An asparagine near the end of the target chain stood out at this site, meeting three residues of the starting binder beside a patch of alanines and leucines. The target was a restriction endonuclease from Nocardia, and the design a 77-residue minibinder. All structures and binding outcomes here were model predictions, and experiments might show something different.

Target sequence: MSDKQFEHALASLCRDSGCREVEVSRGSGDHGADVVALTPDGRRLILQAKRYNINRRVGDREMQQLVGGLTTCHRFDVAALVATASFTGPDRATAARSGIRLVDNRALAAWNSGTGPAAWE

Starting binder: RNRPPLTPELQRRMDAVIDEVFAEGEREGMTLDEVHDGSVAALIRRFPGVDDAALVIFVHVDVPLRAEAYLERLAAQ

Here is the predicted structure of the unmutated complex.
């Protein structure tokens, strides 16, 4: 399964969740937003998608680099890092300090099934 | 678009199919990759009306989560 297929699936999920102007970025997955959209209430949303193996753990330095890339390279009202693995407590603290939301594997499953909030909620 | 993602009922049916594939894979000594691919094939075959995007997310998220739980149960026996 390719990273691009996953990014397009997230874009479709955003559309199904009521987002408008949803676009998948061409070729910048590691250093920028993979999906950009307008939320139903008009906020600018950016998502970065990370298709990790389920047992992958993101270290503090890597999390700081991911967060730094999003905050310095993009304009947004809501930004989220969406992953197919879990995040650690320190990862969550680092993202929160920079205003970046984290959607882990279980949160993404809930969003996809309609039993949990979308990335901007 | 006003189409909801997966419903809880549909998800339970998909989960049951995954559990069947895992049980068969254990009996036949299949690798995790083989069981994963079999799960994807079974989901596509048995749920042709499921939105492709929802299925792609389910495959990347729900299937690995269930495989992890399955392996934990095997290790505990």

The binder's third helix supplied most of the starting interface. Its Ala54 made a backbone hydrogen bond to that asparagine, Asn112, while its Ile57 lay against target Ala9, Leu13, Leu108 and Asn112. Each candidate was made from, and compared with, the best design so far, called the baseline.

With glutamate in place of binder Asp51, the first candidate was predicted to underperform the baseline. Both side chains placed a negative charge near target Asp16, so lengthening this loop residue probably left the repulsion unrelieved.

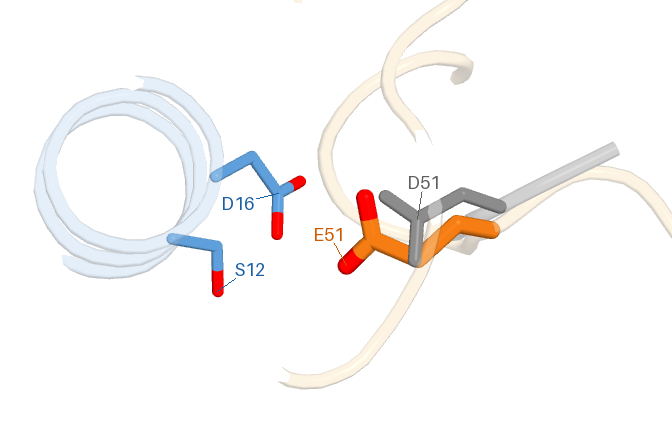
Glutamate (orange) in place of Asp51 (gray), with target Ser12 and Asp16 in blue. The close-ups each come from a single predicted structure, whose polar contacts are dashed; the text goes by what most predictions agree on, which may be fewer bonds.

For serine in place of Val56, the computed comparison with the baseline came out worse. On the third helix, valine had rested against target Gln5 and Ala9, whereas serine only grazed Met1 and Ala9. A small polar group likely covered this surface less well.

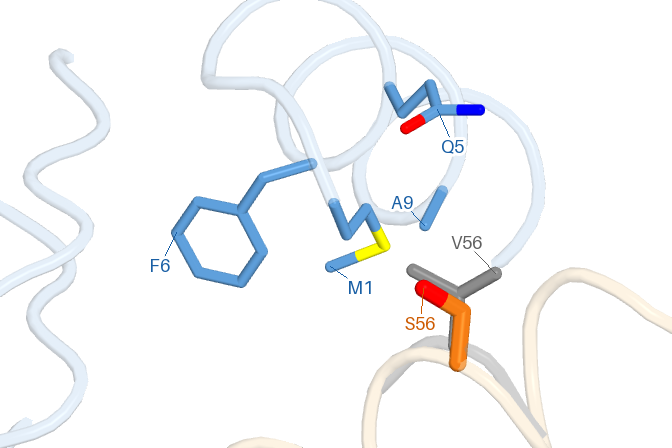
Serine in place of Val56, with target Met1, Gln5, Phe6 and Ala9.

The candidate with methionine in place of Pro5 was weighed against the baseline, and its predicted binding was judged equivalent. This loop position traded contact with target Asn112 for contact with Gly114, apparently an even exchange, and proline was retained.

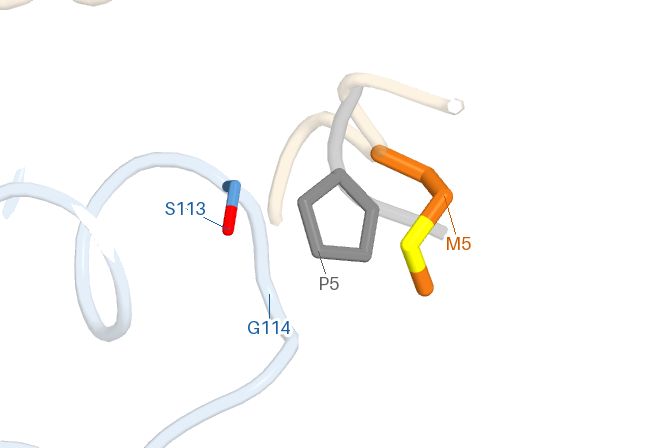
Methionine in place of Pro5 near target Ser113 and Gly114, with the old binder laid onto the new pose.

With histidines in place of Ile57 and Leu65, the binder was predicted to fall far short of the baseline. On the third helix, isoleucine had occupied the alanine and leucine patch, and leucine had met target Ile54 and Arg106. No reliable pose emerged for the variant. Polar rings may have suited these surfaces poorly, but neither substitution was tested alone.

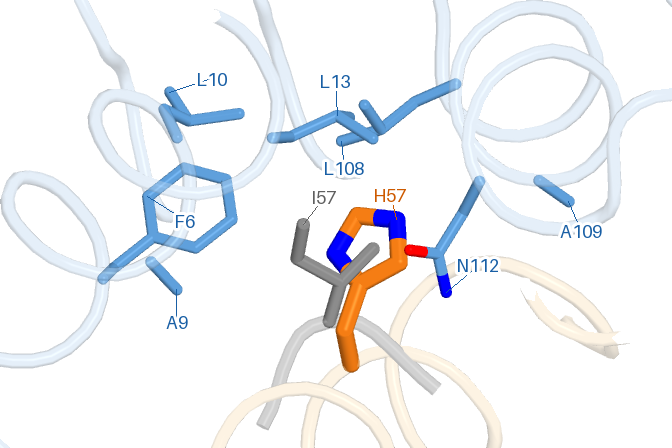
Histidine in place of Ile57, laid onto the earlier design's pose, with target residues including Ala9, Leu13, Leu108 and Asn112.

Proline in place of Arg3 returned a worse prediction than the baseline. Both loop residues only brushed target Asp16, so direct contacts explained little, though losing a positive charge near that acid could have mattered.

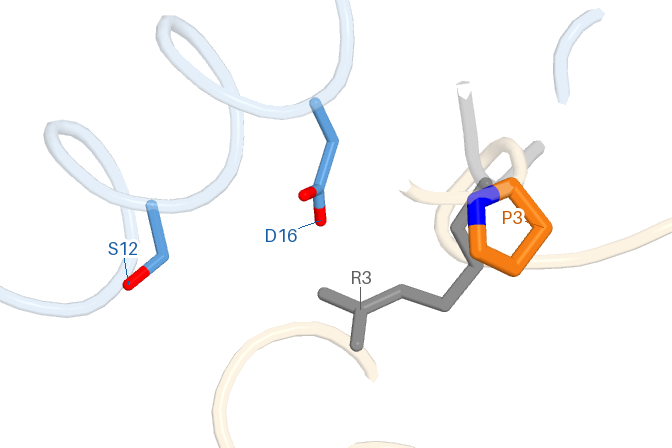
Proline in place of Arg3, with target Ser12 and Asp16.

A candidate carrying glutamine in place of Arg1 and serine in place of Ala54 was judged worse in predicted binding. The binder's first residue lost its faint contact with target Asp16, while serine preserved the backbone hydrogen bond to target Asn112. Either the lost charge or the added hydroxyl might have been responsible.

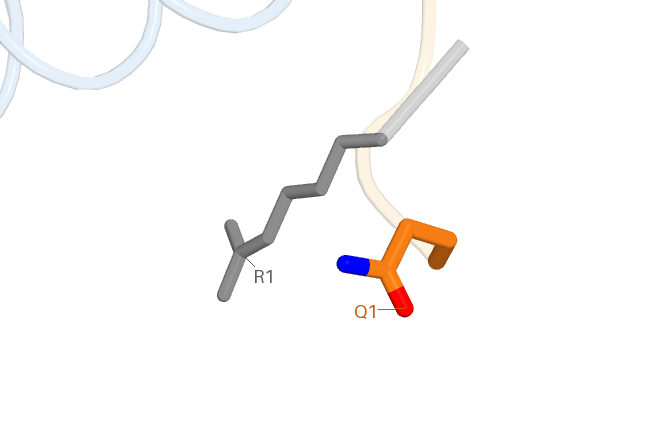
Glutamine in place of Arg1, with the old binder laid onto the new pose and no target residue close enough to draw.

With glutamate in place of Asp37, the binder was predicted to outperform the baseline, and the substitution was carried forward. Neither side chain at this second-helix position touched the target consistently, so the contacts did not explain the gain.

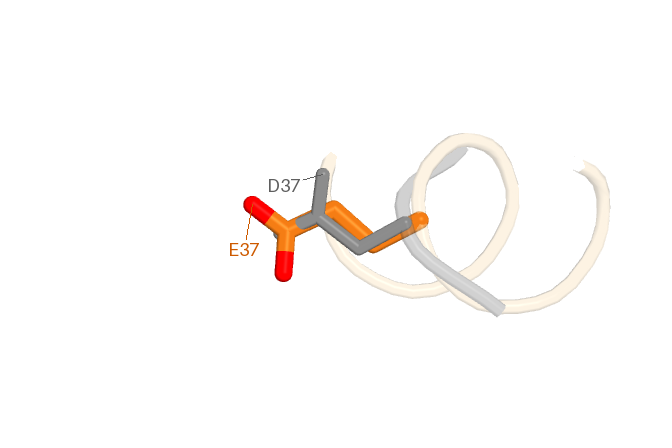
Glutamate in place of Asp37, with no target residue near enough to appear.

For isoleucine in place of Val56 together with glutamate in place of Leu65, the prediction came out far better, making this the new baseline. Isoleucine kept valine's contacts with target Gln5 and Ala9, though not with Met1. Leucine had lain against target Ile54, Asn105 and Arg106, whereas glutamate formed a hydrogen bond to Asn105, whose amide is a natural donor for a carboxylate.

The pose also shifted, and binder Arg3 settled against target Leu13 and Asp16 and hydrogen-bonded to Asn112. The gain may therefore have been spread across the interface, and neither substitution could take sole credit.

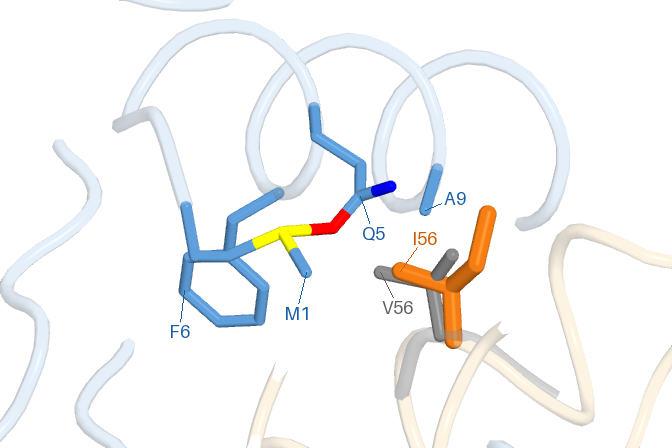
Isoleucine in place of Val56, with target Met1, Gln5, Phe6 and Ala9.

Tyrosine in place of Phe58 was compared with this new baseline, and its modelled binding was judged worse. Both rings, on the third helix, only skimmed target Asn112, leaving the cost of the hydroxyl unexplained.

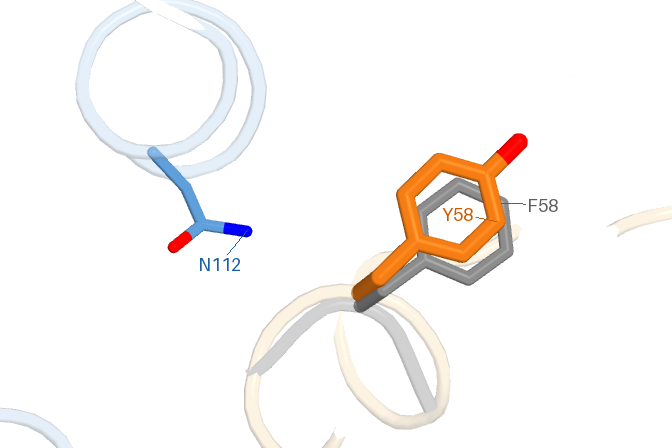
Tyrosine in place of Phe58, with target Asn112.

With lysine in place of Arg3 and leucine in place of Pro64, the binder was predicted to underperform the baseline by a wide margin. Lysine kept the salt bridge to target Asp16 but lost arginine's contact with Leu13 and hydrogen bond to Asn112. On the third helix, proline had only grazed target Tyr52 and Thr84, while leucine pressed against Thr84 and Asn105. That added packing apparently either failed to compensate or was itself unfavorable.

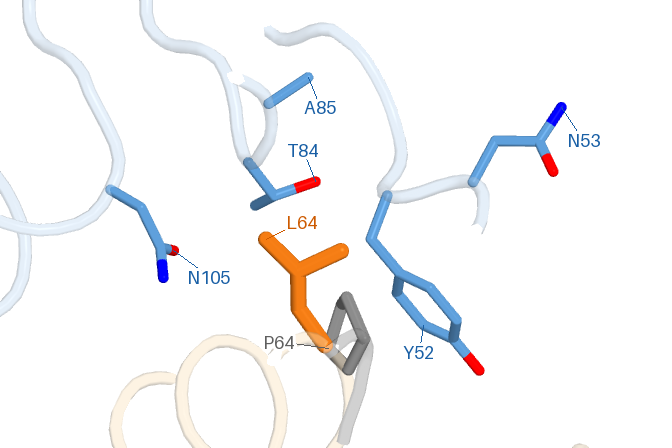
Leucine in place of Pro64, with target residues including Tyr52, Thr84 and Asn105.

Threonine in place of Arg1, paired with leucine in place of Phe58, gave a worse computed result. Arginine's hydrogen bond to the backbone of target Ser17 gave way to simple packing, and binder position 58 stayed marginal to the interface. New hydrogen bonds, between the backbones of binder Asn2 and target Asp16 and from binder Asp51 to target Ser12, evidently did not offset the cost.

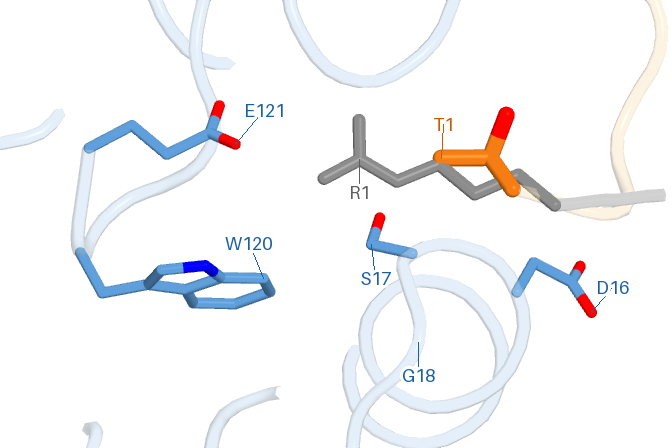
Threonine in place of Arg1, with target residues including Asp16, Ser17 and Gly18.

The candidate with glutamine in place of Asn2 and lysine in place of Arg3 was judged worse in predicted binding. Glutamine lost asparagine's light touch on target Asp16. Lysine lay against that acid and hydrogen-bonded to the backbone of target Asn112, but lacked the salt bridge and the Leu13 contact. Arginine's broad guanidinium group seemed better at engaging several partners at once, although lysine was never tried alone.

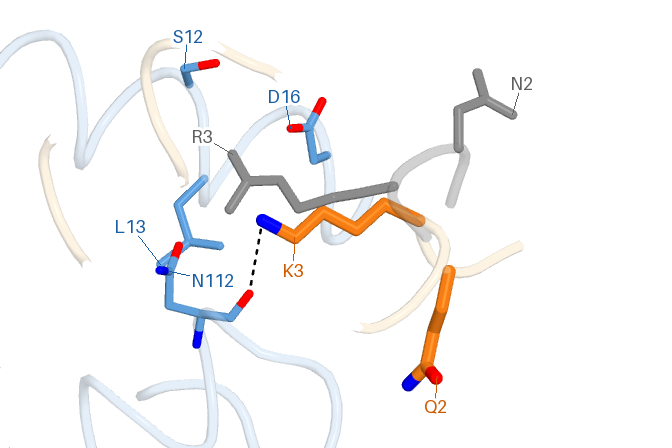
Lysine in place of Arg3 and glutamine in place of Asn2, with target Ser12, Leu13, Asp16 and Asn112.

With methionine in place of Phe58, the binder was predicted to perform far below the baseline. Position 58 still scarcely reached target Asn112. Elsewhere, binder Asn2 gained a backbone hydrogen bond with target Asp16, and binder Glu37 stopped packing against target Met1. These changes hardly explained so large a drop; phenylalanine may have supported the binder's own fold.

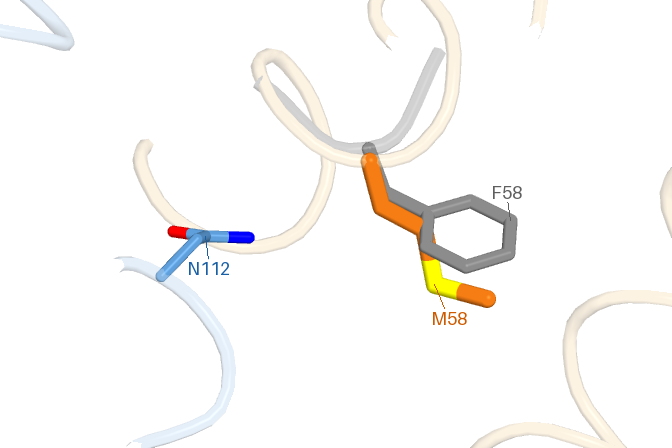
Methionine in place of Phe58, with target Asn112.

For arginine in place of Glu37 and methionine in place of Ile56, the computed comparison came out worse. In the current baseline, Glu37 lay against target Met1 and hydrogen-bonded to its backbone, whereas arginine found no lasting partner. Methionine left target Gln5 and Ala9 for Met1. Binder Ile57 also lost contact with target Leu10, and binder His60 with target Arg51, suggesting a less well seated helix.

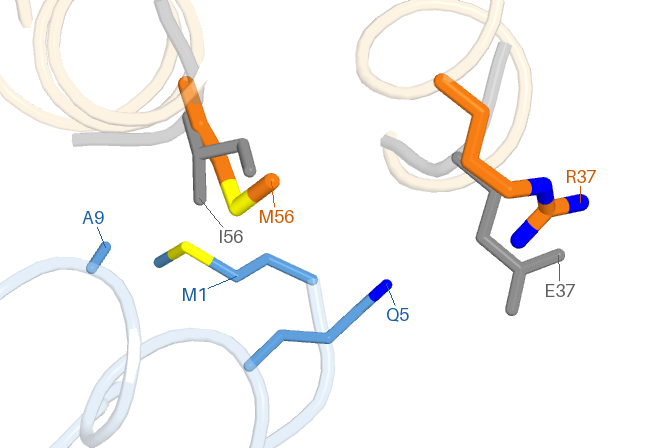
Methionine in place of Ile56 and arginine in place of Glu37, with target Met1, Gln5 and Ala9.

A candidate with tyrosine in place of Ile57 and tryptophan in place of Pro64 was judged far worse in modelled binding. Isoleucine had nestled among target Ala9, Leu10, Leu13, Leu108 and Asn112, while proline sat at the fringe. The variant could not be placed with confidence, so crowding by either large ring remained only a plausible explanation.

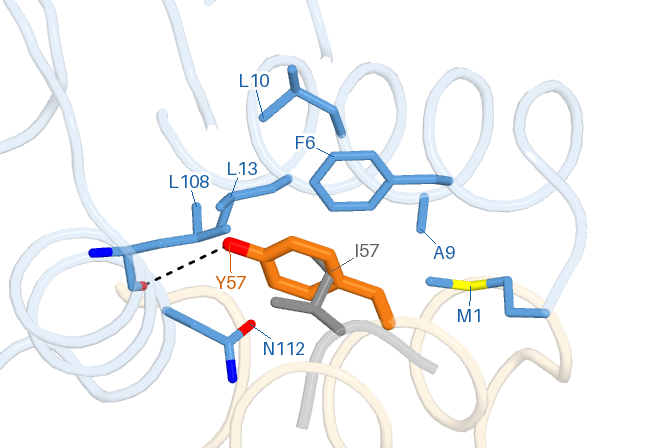
Tyrosine in place of Ile57, laid onto the earlier design's pose, with target residues including Ala9, Leu10, Leu13 and Leu108.

With aspartate in place of Glu37 and tyrosine in place of Phe58, the binder was expected to underperform the baseline. The shorter acid kept the hydrogen bond to target Met1 but not the packing, and binder Ile56 lost contact with target Gln5. Tyrosine again only skimmed target Asn112 and had already been unfavorable alone, so aspartate's share was uncertain.

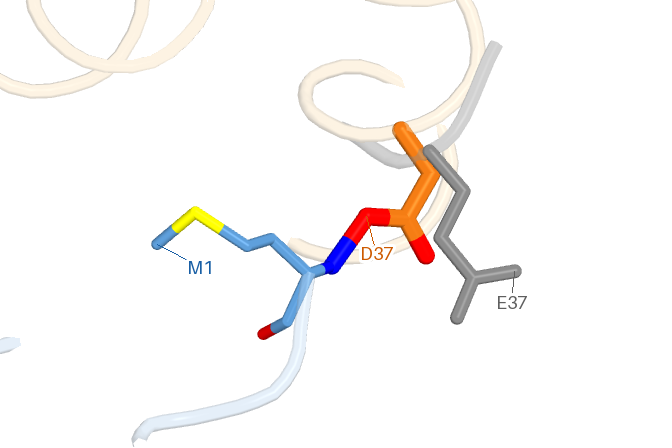
Aspartate in place of Glu37, with target Met1.

Glycine in place of Ala54 returned a prediction about equal to the baseline and was not adopted. The hydrogen bond to target Asn112 came from the binder's backbone, which probably explained why it survived the loss of the methyl group.

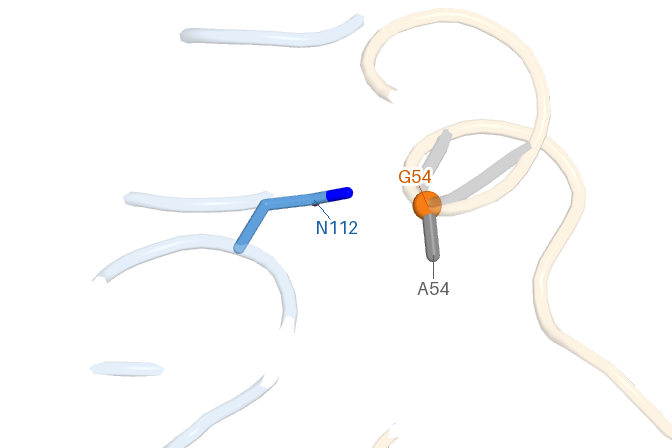
Glycine in place of Ala54, with target Asn112.

The best design carried glutamate in place of Asp37, isoleucine in place of Val56 and glutamate in place of Leu65. It was predicted to bind far better than the start, with a confidently modelled interface.

Final binder: RNRPPLTPELQRRMDAVIDEVFAEGEREGMTLDEVHEGSVAALIRRFPGVDDAALIIFVHVDVPERAEAYLERLAAQ

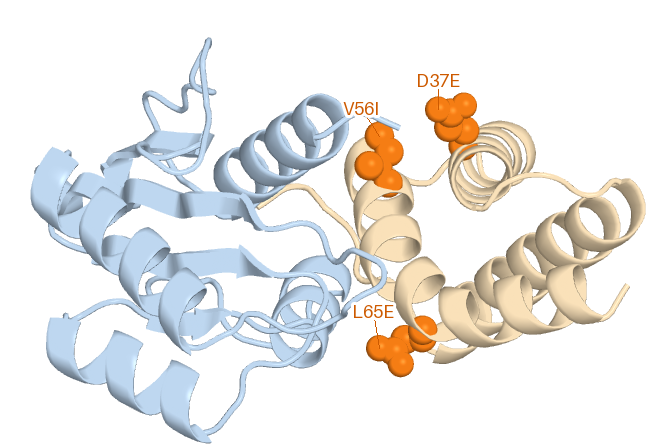
The final complex, with the target in pale blue, the binder in pale orange and the side chains that differ from the start as orange spheres.

Against this target, the predictions favored a helix presenting branched aliphatic side chains: binder Ile57 in the patch formed by target Ala9, Leu10, Leu13 and Leu108, Ile56 against target Gln5 and Ala9, and Val61 against target Asn105 and Leu108. Binder His60 met target Met1, Phe6 and Arg51, though it, like Val61, was never varied. Alanine or glycine at binder position 54 served for the backbone hydrogen bond to target Asn112.

Around that core, the favored design used long polar side chains: Arg3 spanning target Leu13, Asp16 and Asn112, Arg1 reaching target Ser17, Glu37 at target Met1 and Glu65 at target Asn105. The predictions also favored keeping binder Phe58 despite its slight contact, and avoiding serine at binder position 56, proline at 3 and glutamate at 51. With less certainty, because the substitutions came in pairs, they argued against polar or bulky rings at 57, large side chains at 64, lysine at 3 and reversing the charge at 37.